# Reshaping a nanobody against an AMP-dependent synthetase and ligase

The target was an AMP-dependent synthetase and ligase from Alphaproteobacteria, possibly a single domain of it: MIQIELYTNNQDEYAELFESVFNFKPIEEKPGWRQLRHPTYFDIMLFSPPPDKSGQSEFLLPKPGEGGKGIEVVICVKELANLRDAVIDRGFECSEIRHPPWGGVEFLFKLEEGYLFRVKQPPTFAE

The starting binder was a nanobody of 113 residues: QVQLQESGGGLVQPGGSLRLSCAASGTTLDRKKVGWYRQAPGKERELVASIRGRNITKYAESVEGRFTISRDNVKNTLYLQMNSLKPEDTAMYYCRDHFSDSWGQGTQVTVSS

Structure prediction before any mutation:
């Protein structure tokens, strides 16, 4: 099981998105912490680090747009239809839908910190 | 380019009301996460209210029940209705588009007898 942890103060908004749009299930909830699980994708943990008073904390909350550089989380879905609108309806910015030349359909969405997600419906050739 | 312009601030007595407006250009406000922040002298800027998606709203505890955030997608304008104003609501009020991290220039609200 892959577990992905994001540093954020937006736990409630993000948990609601992953639960309602991507069918993640809550595993643990406590102040400043949410853990969600999808049986086939991964776990996502949402962590609010304490303020960094010393400059030596191992947990650094990125400023808006400064997080997630050089990394992309890919969620491969069986059916992409309506997911982009559902993400937009929750207040998140999405790219246009793309149809790659090798088949399939996909779009990107971004969390406030800059964490980038790709939602991809692969071609059905693997069935 | 995103541009945000606040208006509607002013001087008001305690218990009074004001409605702030934030006109947006270079972006559409429909379904985006946008909000109002305020900064009193000597304090850090704090969230007052935000709205996202299909009218999912959040309020600071100090203003809940007194302030209402809304938007008009035809006019591309964000509003903050402020009722039962208190002296502690005195601040410069800013609107913000969260994803572009764009801010307006602010509008002053002063609650004083």

Residues are numbered sequentially along each chain, not by an antibody scheme. The site centered on the target helix carrying I88, D89 and R90 and the following loop, G91 to S95. Nearby lay the L108 to K110 strand, E112 in a loop and E13 on another helix. The nanobody met the acidic groups with arginines and a lysine, while its F99 supplied an aromatic contact.

Every structure and binding outcome here was computed, with no experimental measurement behind it. Each candidate was made by swapping binder residues in the running best, initially the starting nanobody.

## 1. Positions 52 and 96

The first candidate changed R to G at both positions 52 and 96. In CDR2, R52 had lain against target E13, forming a salt bridge, and hydrogen-bonded to the backbone of target R90. In CDR3, R96 had paired with target E112.

Compared with the running best, this binder showed a large loss of predicted affinity. It had no reliable pose, plausibly because glycine erased the charge pairs and loosened the loops, though neither swap was tested alone.

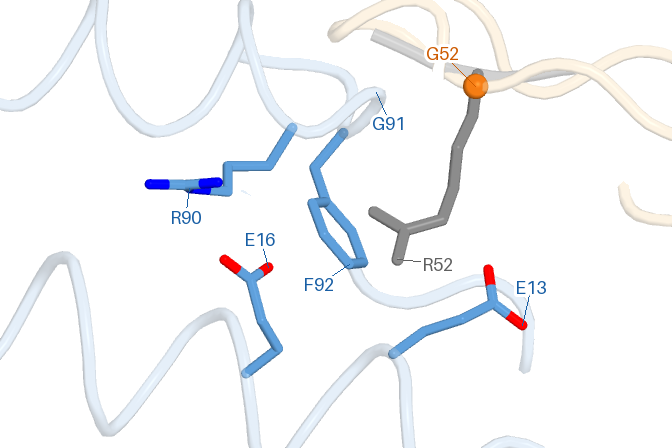
R to G at position 52, laid onto the earlier pose near target E13 and R90, with the old side chain gray, the new orange and target residues blue. These views use one predicted model apiece and draw its polar contacts as dashes; the discussion ignores those that don't recur across predictions.

## 2. Positions 52 and 53

Next came R to H at position 52 and G to F at position 53. The arginine had engaged target E13 and R90, while the glycine only brushed target I88 through G91.

The modelled hold on the target was far weaker, and the binder could not be placed with confidence. A short, mostly neutral histidine may have failed to pair with E13, or the phenyl ring may have crowded the helix end.

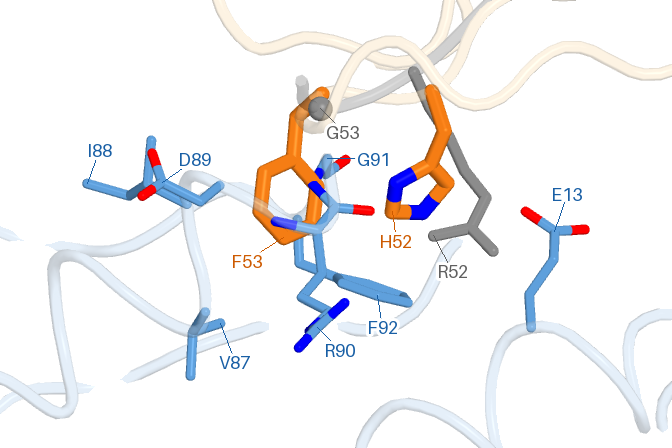
R to H at position 52 and G to F at position 53, laid onto the earlier pose beside target E13 and V87 through F92.

## 3. Positions 31, 52 and 53

This candidate combined R to L at position 31, R to K at position 52 and G to D at position 53. In CDR1, R31 had rested on target I88 and D89, pairing with the latter. Binder R52 and G53 had sat by the same helix end, with R52 also reaching target E13.

One would expect this variant to bind far more weakly than the running best. No convincing complex emerged. Lysine kept a positive charge, but removing R31 and adding an acid near target D89 probably suited this surface poorly.

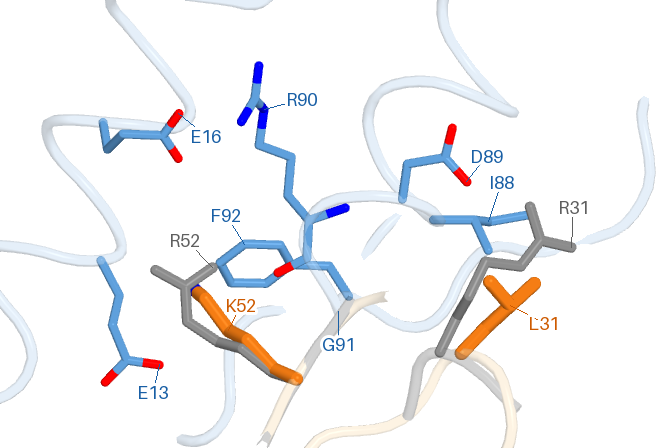
R to K at position 52 and R to L at position 31, laid onto the earlier pose near target E13, I88 and D89.

## 4. Positions 33 and 99

The swaps were K to N at position 33 and F to W at position 99. K33 had formed salt bridges with target E13 and E112, and F99 had nestled against target F92, E93, L111 and E112.

The predicted binding verdict was favorable, and this became the running best. The pose shifted. W99 spread across target E93 to S95 and L108 to K110, with a backbone hydrogen bond to K110, while N33 made a backbone hydrogen bond with target E93. Binder K32, Y37 and E44 gained contacts with target E93, P64 and K63, respectively, and binder R31 let go of the helix. The larger ring plausibly spanned loop and strand better, but the credit belonged to the pair.

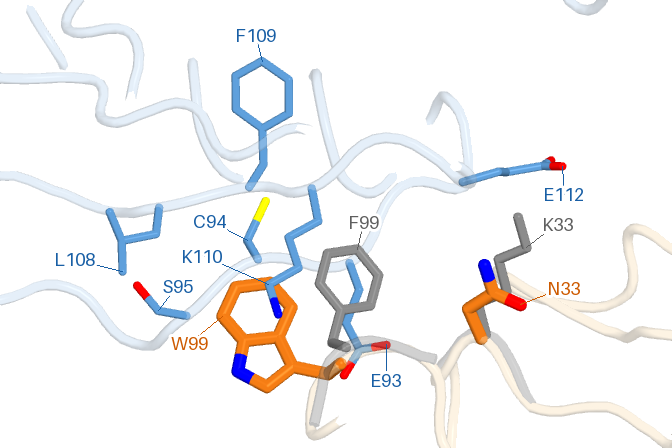
F to W at position 99 and K to N at position 33, with the old binder laid onto the new pose near target E93 to S95 and L108 to K110.

## 5. Positions 52 and 101

R to I at position 52 came with D to E at position 101. In the shifted pose, R52 had paired with target E13 and E112, leaned on F92 and E112, and hydrogen-bonded to the R90 and G91 backbone. Binder D101 had only grazed target G65 and K69.

The prediction judged this strongly detrimental and gave no dependable pose. Isoleucine could replace none of arginine's polar interactions, a likelier cause than lengthening a peripheral acid.

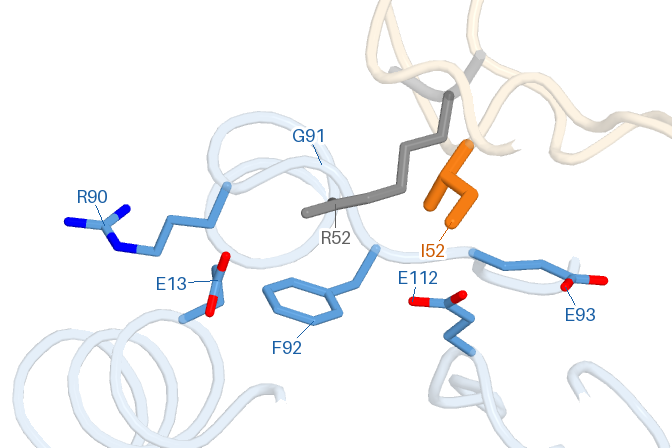
R to I at position 52, near target E13, R90 to E93 and E112.

## 6. Positions 32, 99 and 101

Here the swaps were K to R at position 32, W to V at position 99 and D to N at position 101. K32 had lain along target E93 in a salt bridge, W99 had covered the loop and strand, and D101 had been peripheral.

Against the running best, computed affinity fell sharply, with no credible placement. Valine was probably too small to fill the tryptophan's footprint, although the other swaps may have contributed.

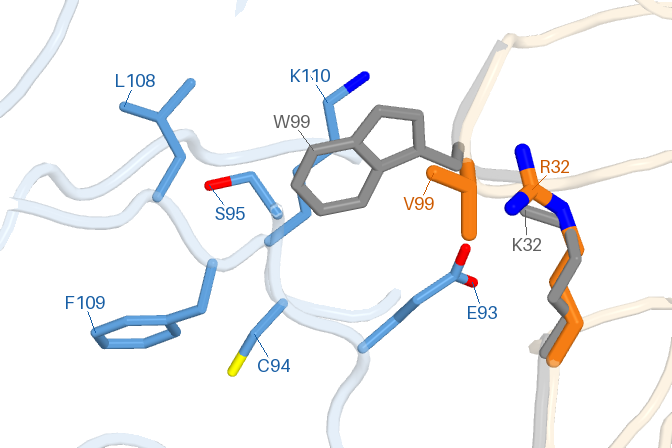
W to V at position 99 and K to R at position 32, laid onto the earlier pose by target E93 to S95 and L108 to K110.

## 7. Position 98

The only swap was H to N at position 98. The histidine had rested against target E112 and hydrogen-bonded to its backbone.

The binder's predicted hold was weaker. N98 still touched E112 but lacked the hydrogen bond. Binder R52 gained packing against target G91 while losing its salt bridge to E112. The smaller amide apparently supported this polar network less well.

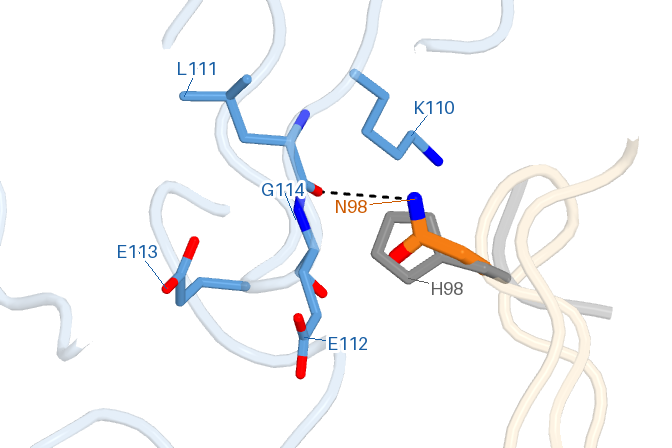
H to N at position 98, beside target K110 through G114.

## 8. Positions 52 and 101

This candidate paired R to V at position 52 with D to N at position 101. R52 had linked target E13, E112 and the backbone at the helix end, whereas D101 had scarcely reached the target.

One would expect far weaker binding than for the running best. The complex was left uncertain. As with isoleucine, a branched hydrocarbon at 52 presumably left the target's acids and carbonyls without a partner.

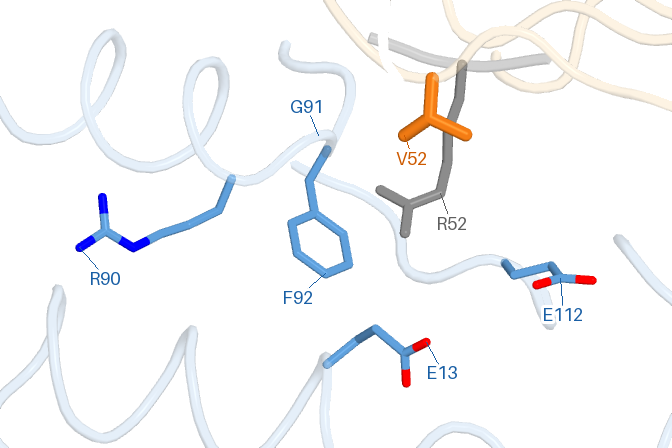
R to V at position 52, near target E13, R90 to F92 and E112.

## 9. Positions 33 and 52

N to E at position 33 accompanied R to N at position 52. N33 had made a backbone hydrogen bond with target E93, and R52 had bridged target E13 and E112.

The computed verdict on binding was very unfavorable, and no pose was trustworthy. Both swaps made the binder more negative opposite an acidic patch, a plausible cause of the loss.

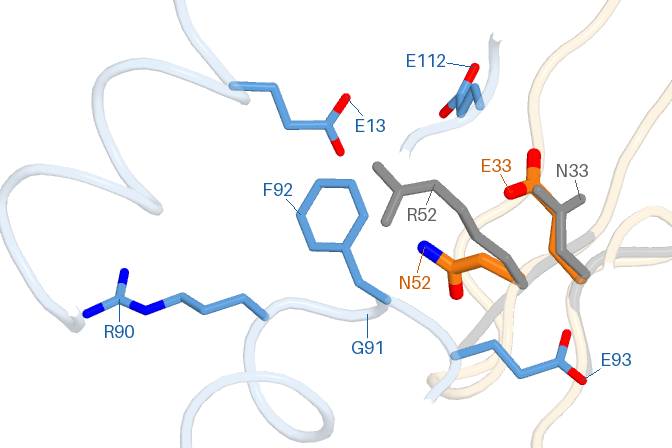
R to N at position 52 and N to E at position 33, laid onto the earlier pose near target E13, E93 and E112.

## 10. Positions 54 and 96

The swaps were R to Y at position 54 and R to T at position 96. R54 had formed a salt bridge with target D89, and R96 had leaned on target P64.

The pair was predicted to be severely detrimental, leaving no well-defined complex. Lost positive charge or threonine's shorter reach could have been responsible, but the effects could not be separated.

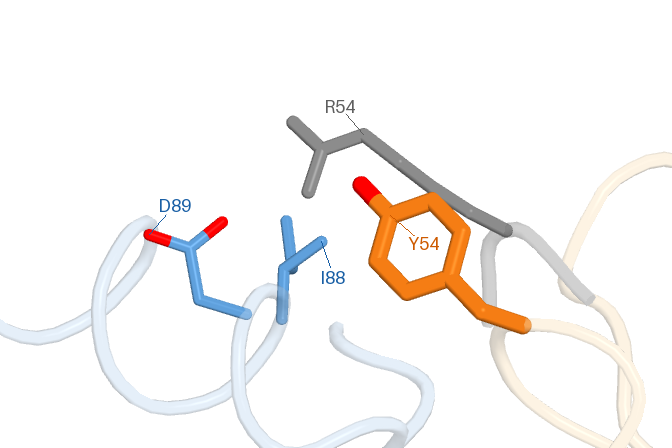
R to Y at position 54, beside target I88 and D89.

## 11. Positions 28, 32 and 99

This candidate carried T to A at position 28, K to R at position 32 and W to I at position 99. T28 had made no consistent contact, K32 had paired with target E93, and W99 had spanned the loop and strand.

Relative to the running best, predicted affinity dropped steeply, and the binder found no reliable position. Hydrophobicity alone may have been insufficient at 99, though the arginine at 32 again clouded that reading.

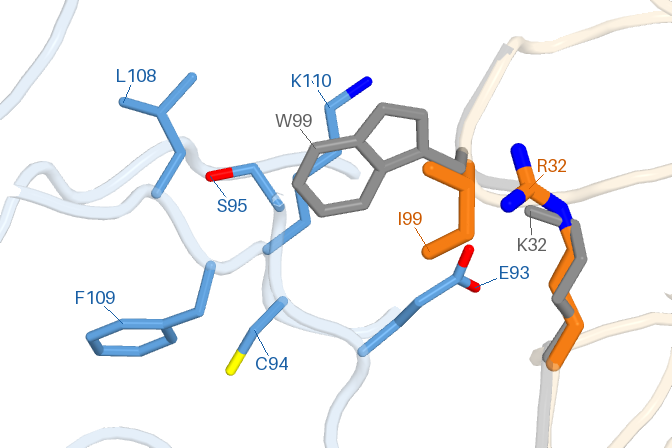
W to I at position 99 and K to R at position 32, laid onto the earlier pose near target E93 to S95 and L108 to K110.

## 12. Positions 32 and 56

K to S at position 32 was joined by I to V at position 56. K32 had held target E93, while I56 had only skimmed target R90 and G91.

The modelled grip was much weaker, with no convincing pose. Trimming a marginal isoleucine seemed the milder change, so suspicion fell on the lost lysine salt bridge.

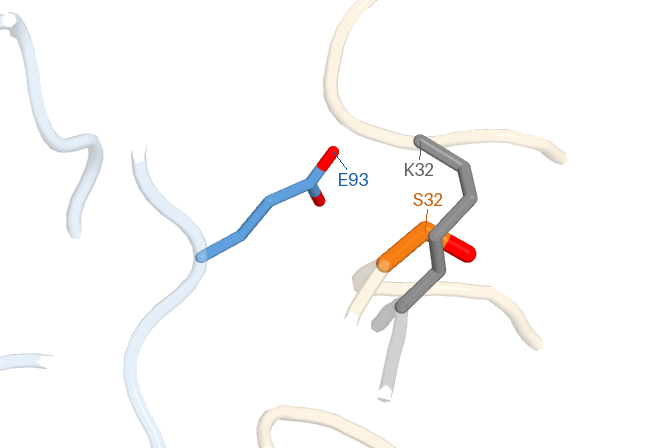
K to S at position 32, opposite target E93.

## 13. Position 98

The single swap, H to E at position 98, replaced the ring that had touched target E112 and hydrogen-bonded to its backbone.

This variant would be expected to bind much more weakly than the running best. It could not be positioned reliably, and repulsion between the new carboxylate and E112 was a reasonable explanation.

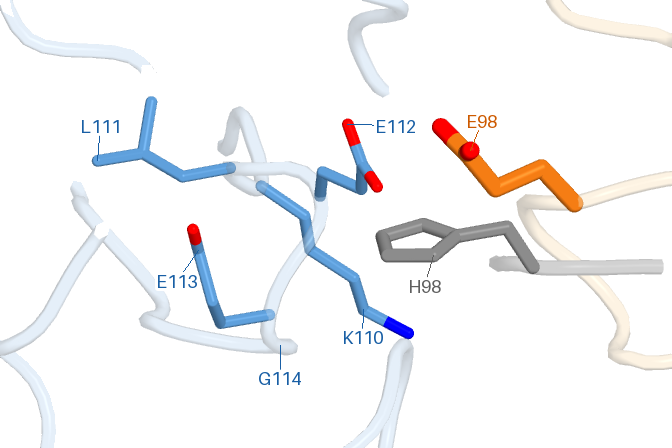
H to E at position 98, beside target K110 through G114.

## 14. Position 32

K to H at position 32 was tried alone. The lysine had offered target E93 both packing and a countercharge.

The predicted binding verdict was strongly unfavorable, without a dependable pose. Changing this position was thus enough to upset the modelled complex, probably because histidine lacked lysine's reach and steady charge.

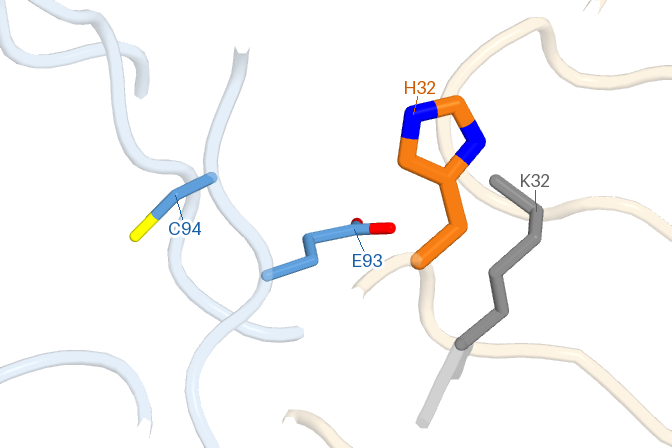
K to H at position 32, near target E93 and C94.

## 15. Positions 32, 56 and 99

The swaps were K to R at position 32, I to R at position 56 and W to I at position 99. K32 and W99 had both contacted target E93, with W99 extending to the strand, and I56 had brushed target R90 and G91.

The computed verdict was heavily detrimental, and no clear pose emerged. Extra positive charge at 56 did not rescue the swaps shared with candidate 11, whose individual costs remained unknown.

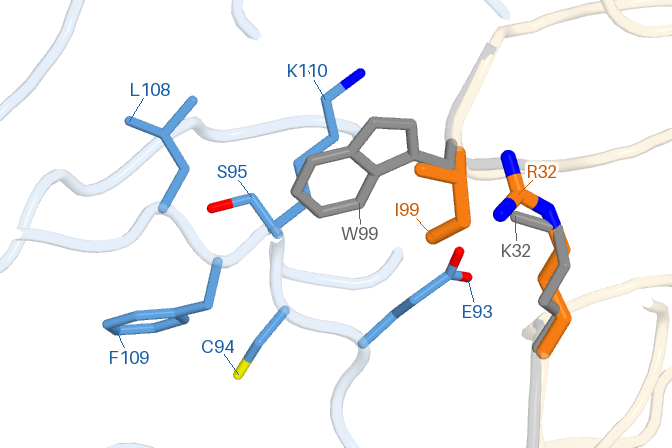
W to I at position 99 and K to R at position 32, laid onto the earlier pose against target E93 to S95 and L108 to K110.

## 16. Position 53

This candidate changed G to P at position 53, where the glycine had made only glancing contact with target G91.

Compared with the running best, it showed a large gain in predicted affinity and was carried forward. The proline ring sat against target G91, F92 and E93. Binder R52 and R54 gained packing against target G91 and D89, respectively. Proline probably filled a gap while stiffening CDR2. That apparently outweighed a lost hydrogen bond from binder K58 to target N10, and the approach of binder R31 to the like-charged target R84.

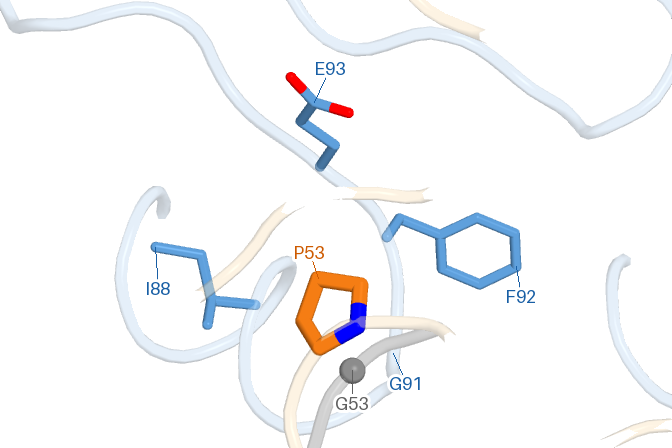
G to P at position 53, near target I88 and G91 to E93.

## 17. Positions 54, 55 and 98

R to I at position 54 came with N to D at position 55 and H to Y at position 98. R54 had lain against target D89 in a salt bridge, and N55 had lacked a steady partner. H98 had touched target K110 and E112 and hydrogen-bonded to the L111 and E112 backbone.

The predicted hold was stronger, making this the running best. I54 rested on target D89 and G91, Y98 lay against target P64, and D55 made no lasting contact. Binder R52 lost its packing on target G91 and its salt bridge to E112. New nonpolar packing may have repaid the polar losses, but the contacts did not clearly explain the gain or single out a swap.

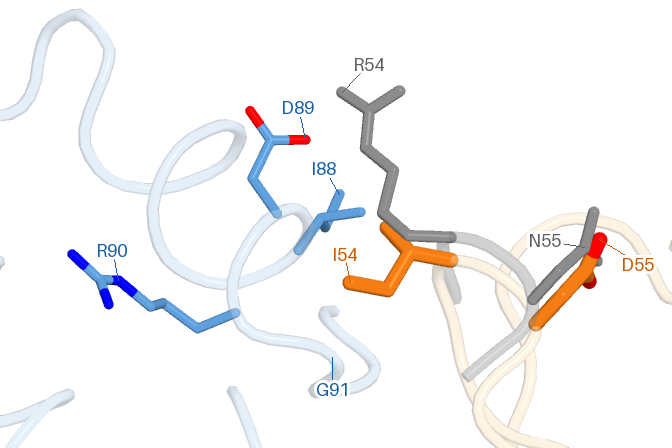
R to I at position 54 and N to D at position 55, shown with target I88 through G91.

## 18. Position 53

The swap P to G at position 53 removed the ring that had lain against target G91, F92 and E93.

One would expect this variant to bind far more weakly than the running best. Glycine only grazed G91, and binder R31 and I54 lost their packing against target I88 and D89, respectively. Contacts regained by binder Y37 and R52 did not compensate. This supported the idea that proline both supplied surface and positioned its neighbors.

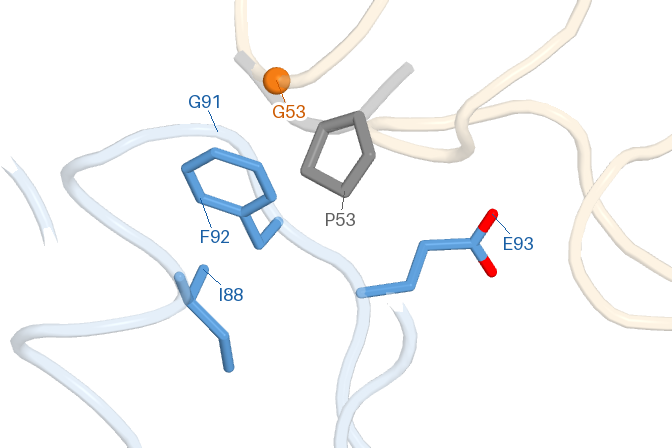
P to G at position 53, near target I88 and G91 to E93.

## The overall best design

Candidate 17 was the overall best, with a confidently modelled interface and far better predicted binding than the start. It carried N33 and W99 from candidate 4, P53 from candidate 16, and its own I54, D55 and Y98.

Its sequence was: QVQLQESGGGLVQPGGSLRLSCAASGTTLDRKNVGWYRQAPGKERELVASIRPIDITKYAESVEGRFTISRDNVKNTLYLQMNSLKPEDTAMYYCRDYWSDSWGQGTQVTVSS

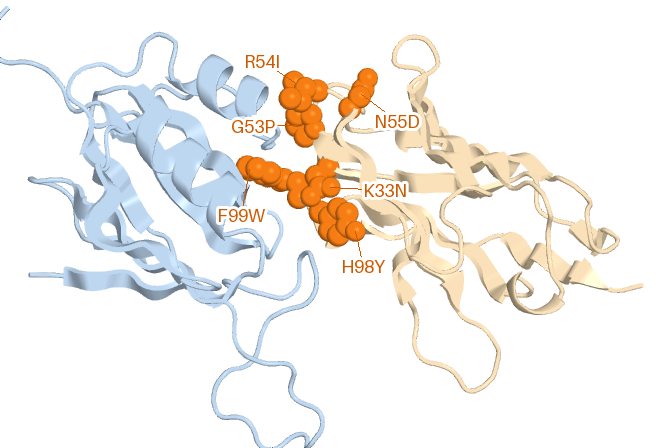
The whole final complex, with the target pale blue, the binder pale orange and side chains that differ from the start as orange spheres.

## What this target wants from a binder

The predictions favored close packing along the target's G91 to S95 loop, flanked by long, positive side chains. The clearest evidence supported proline at binder position 53, tested in both directions, and lysine at 32, paired with target E93. They also favored arginine at 52, reaching target E13 and the G91 backbone, and a broad tryptophan at 99, spanning the loop and the L108 to K110 strand, although neither position was changed alone.

Around that core, the favored design placed binder N33 by target E93, I54 against target D89 and G91, and R96 and Y98 by target P64. Binder E44 and K58 added salt bridges to target K63 and E112, respectively. Not every salt bridge was needed, since those from positions 33 and 54 disappeared in improved candidates.

The predictions argued against glycine at binder position 53, histidine at 32, and asparagine or especially glutamate at 98. They also disfavored every combination that replaced binder K32, R52 or R96, or reduced W99 to a small branched side chain.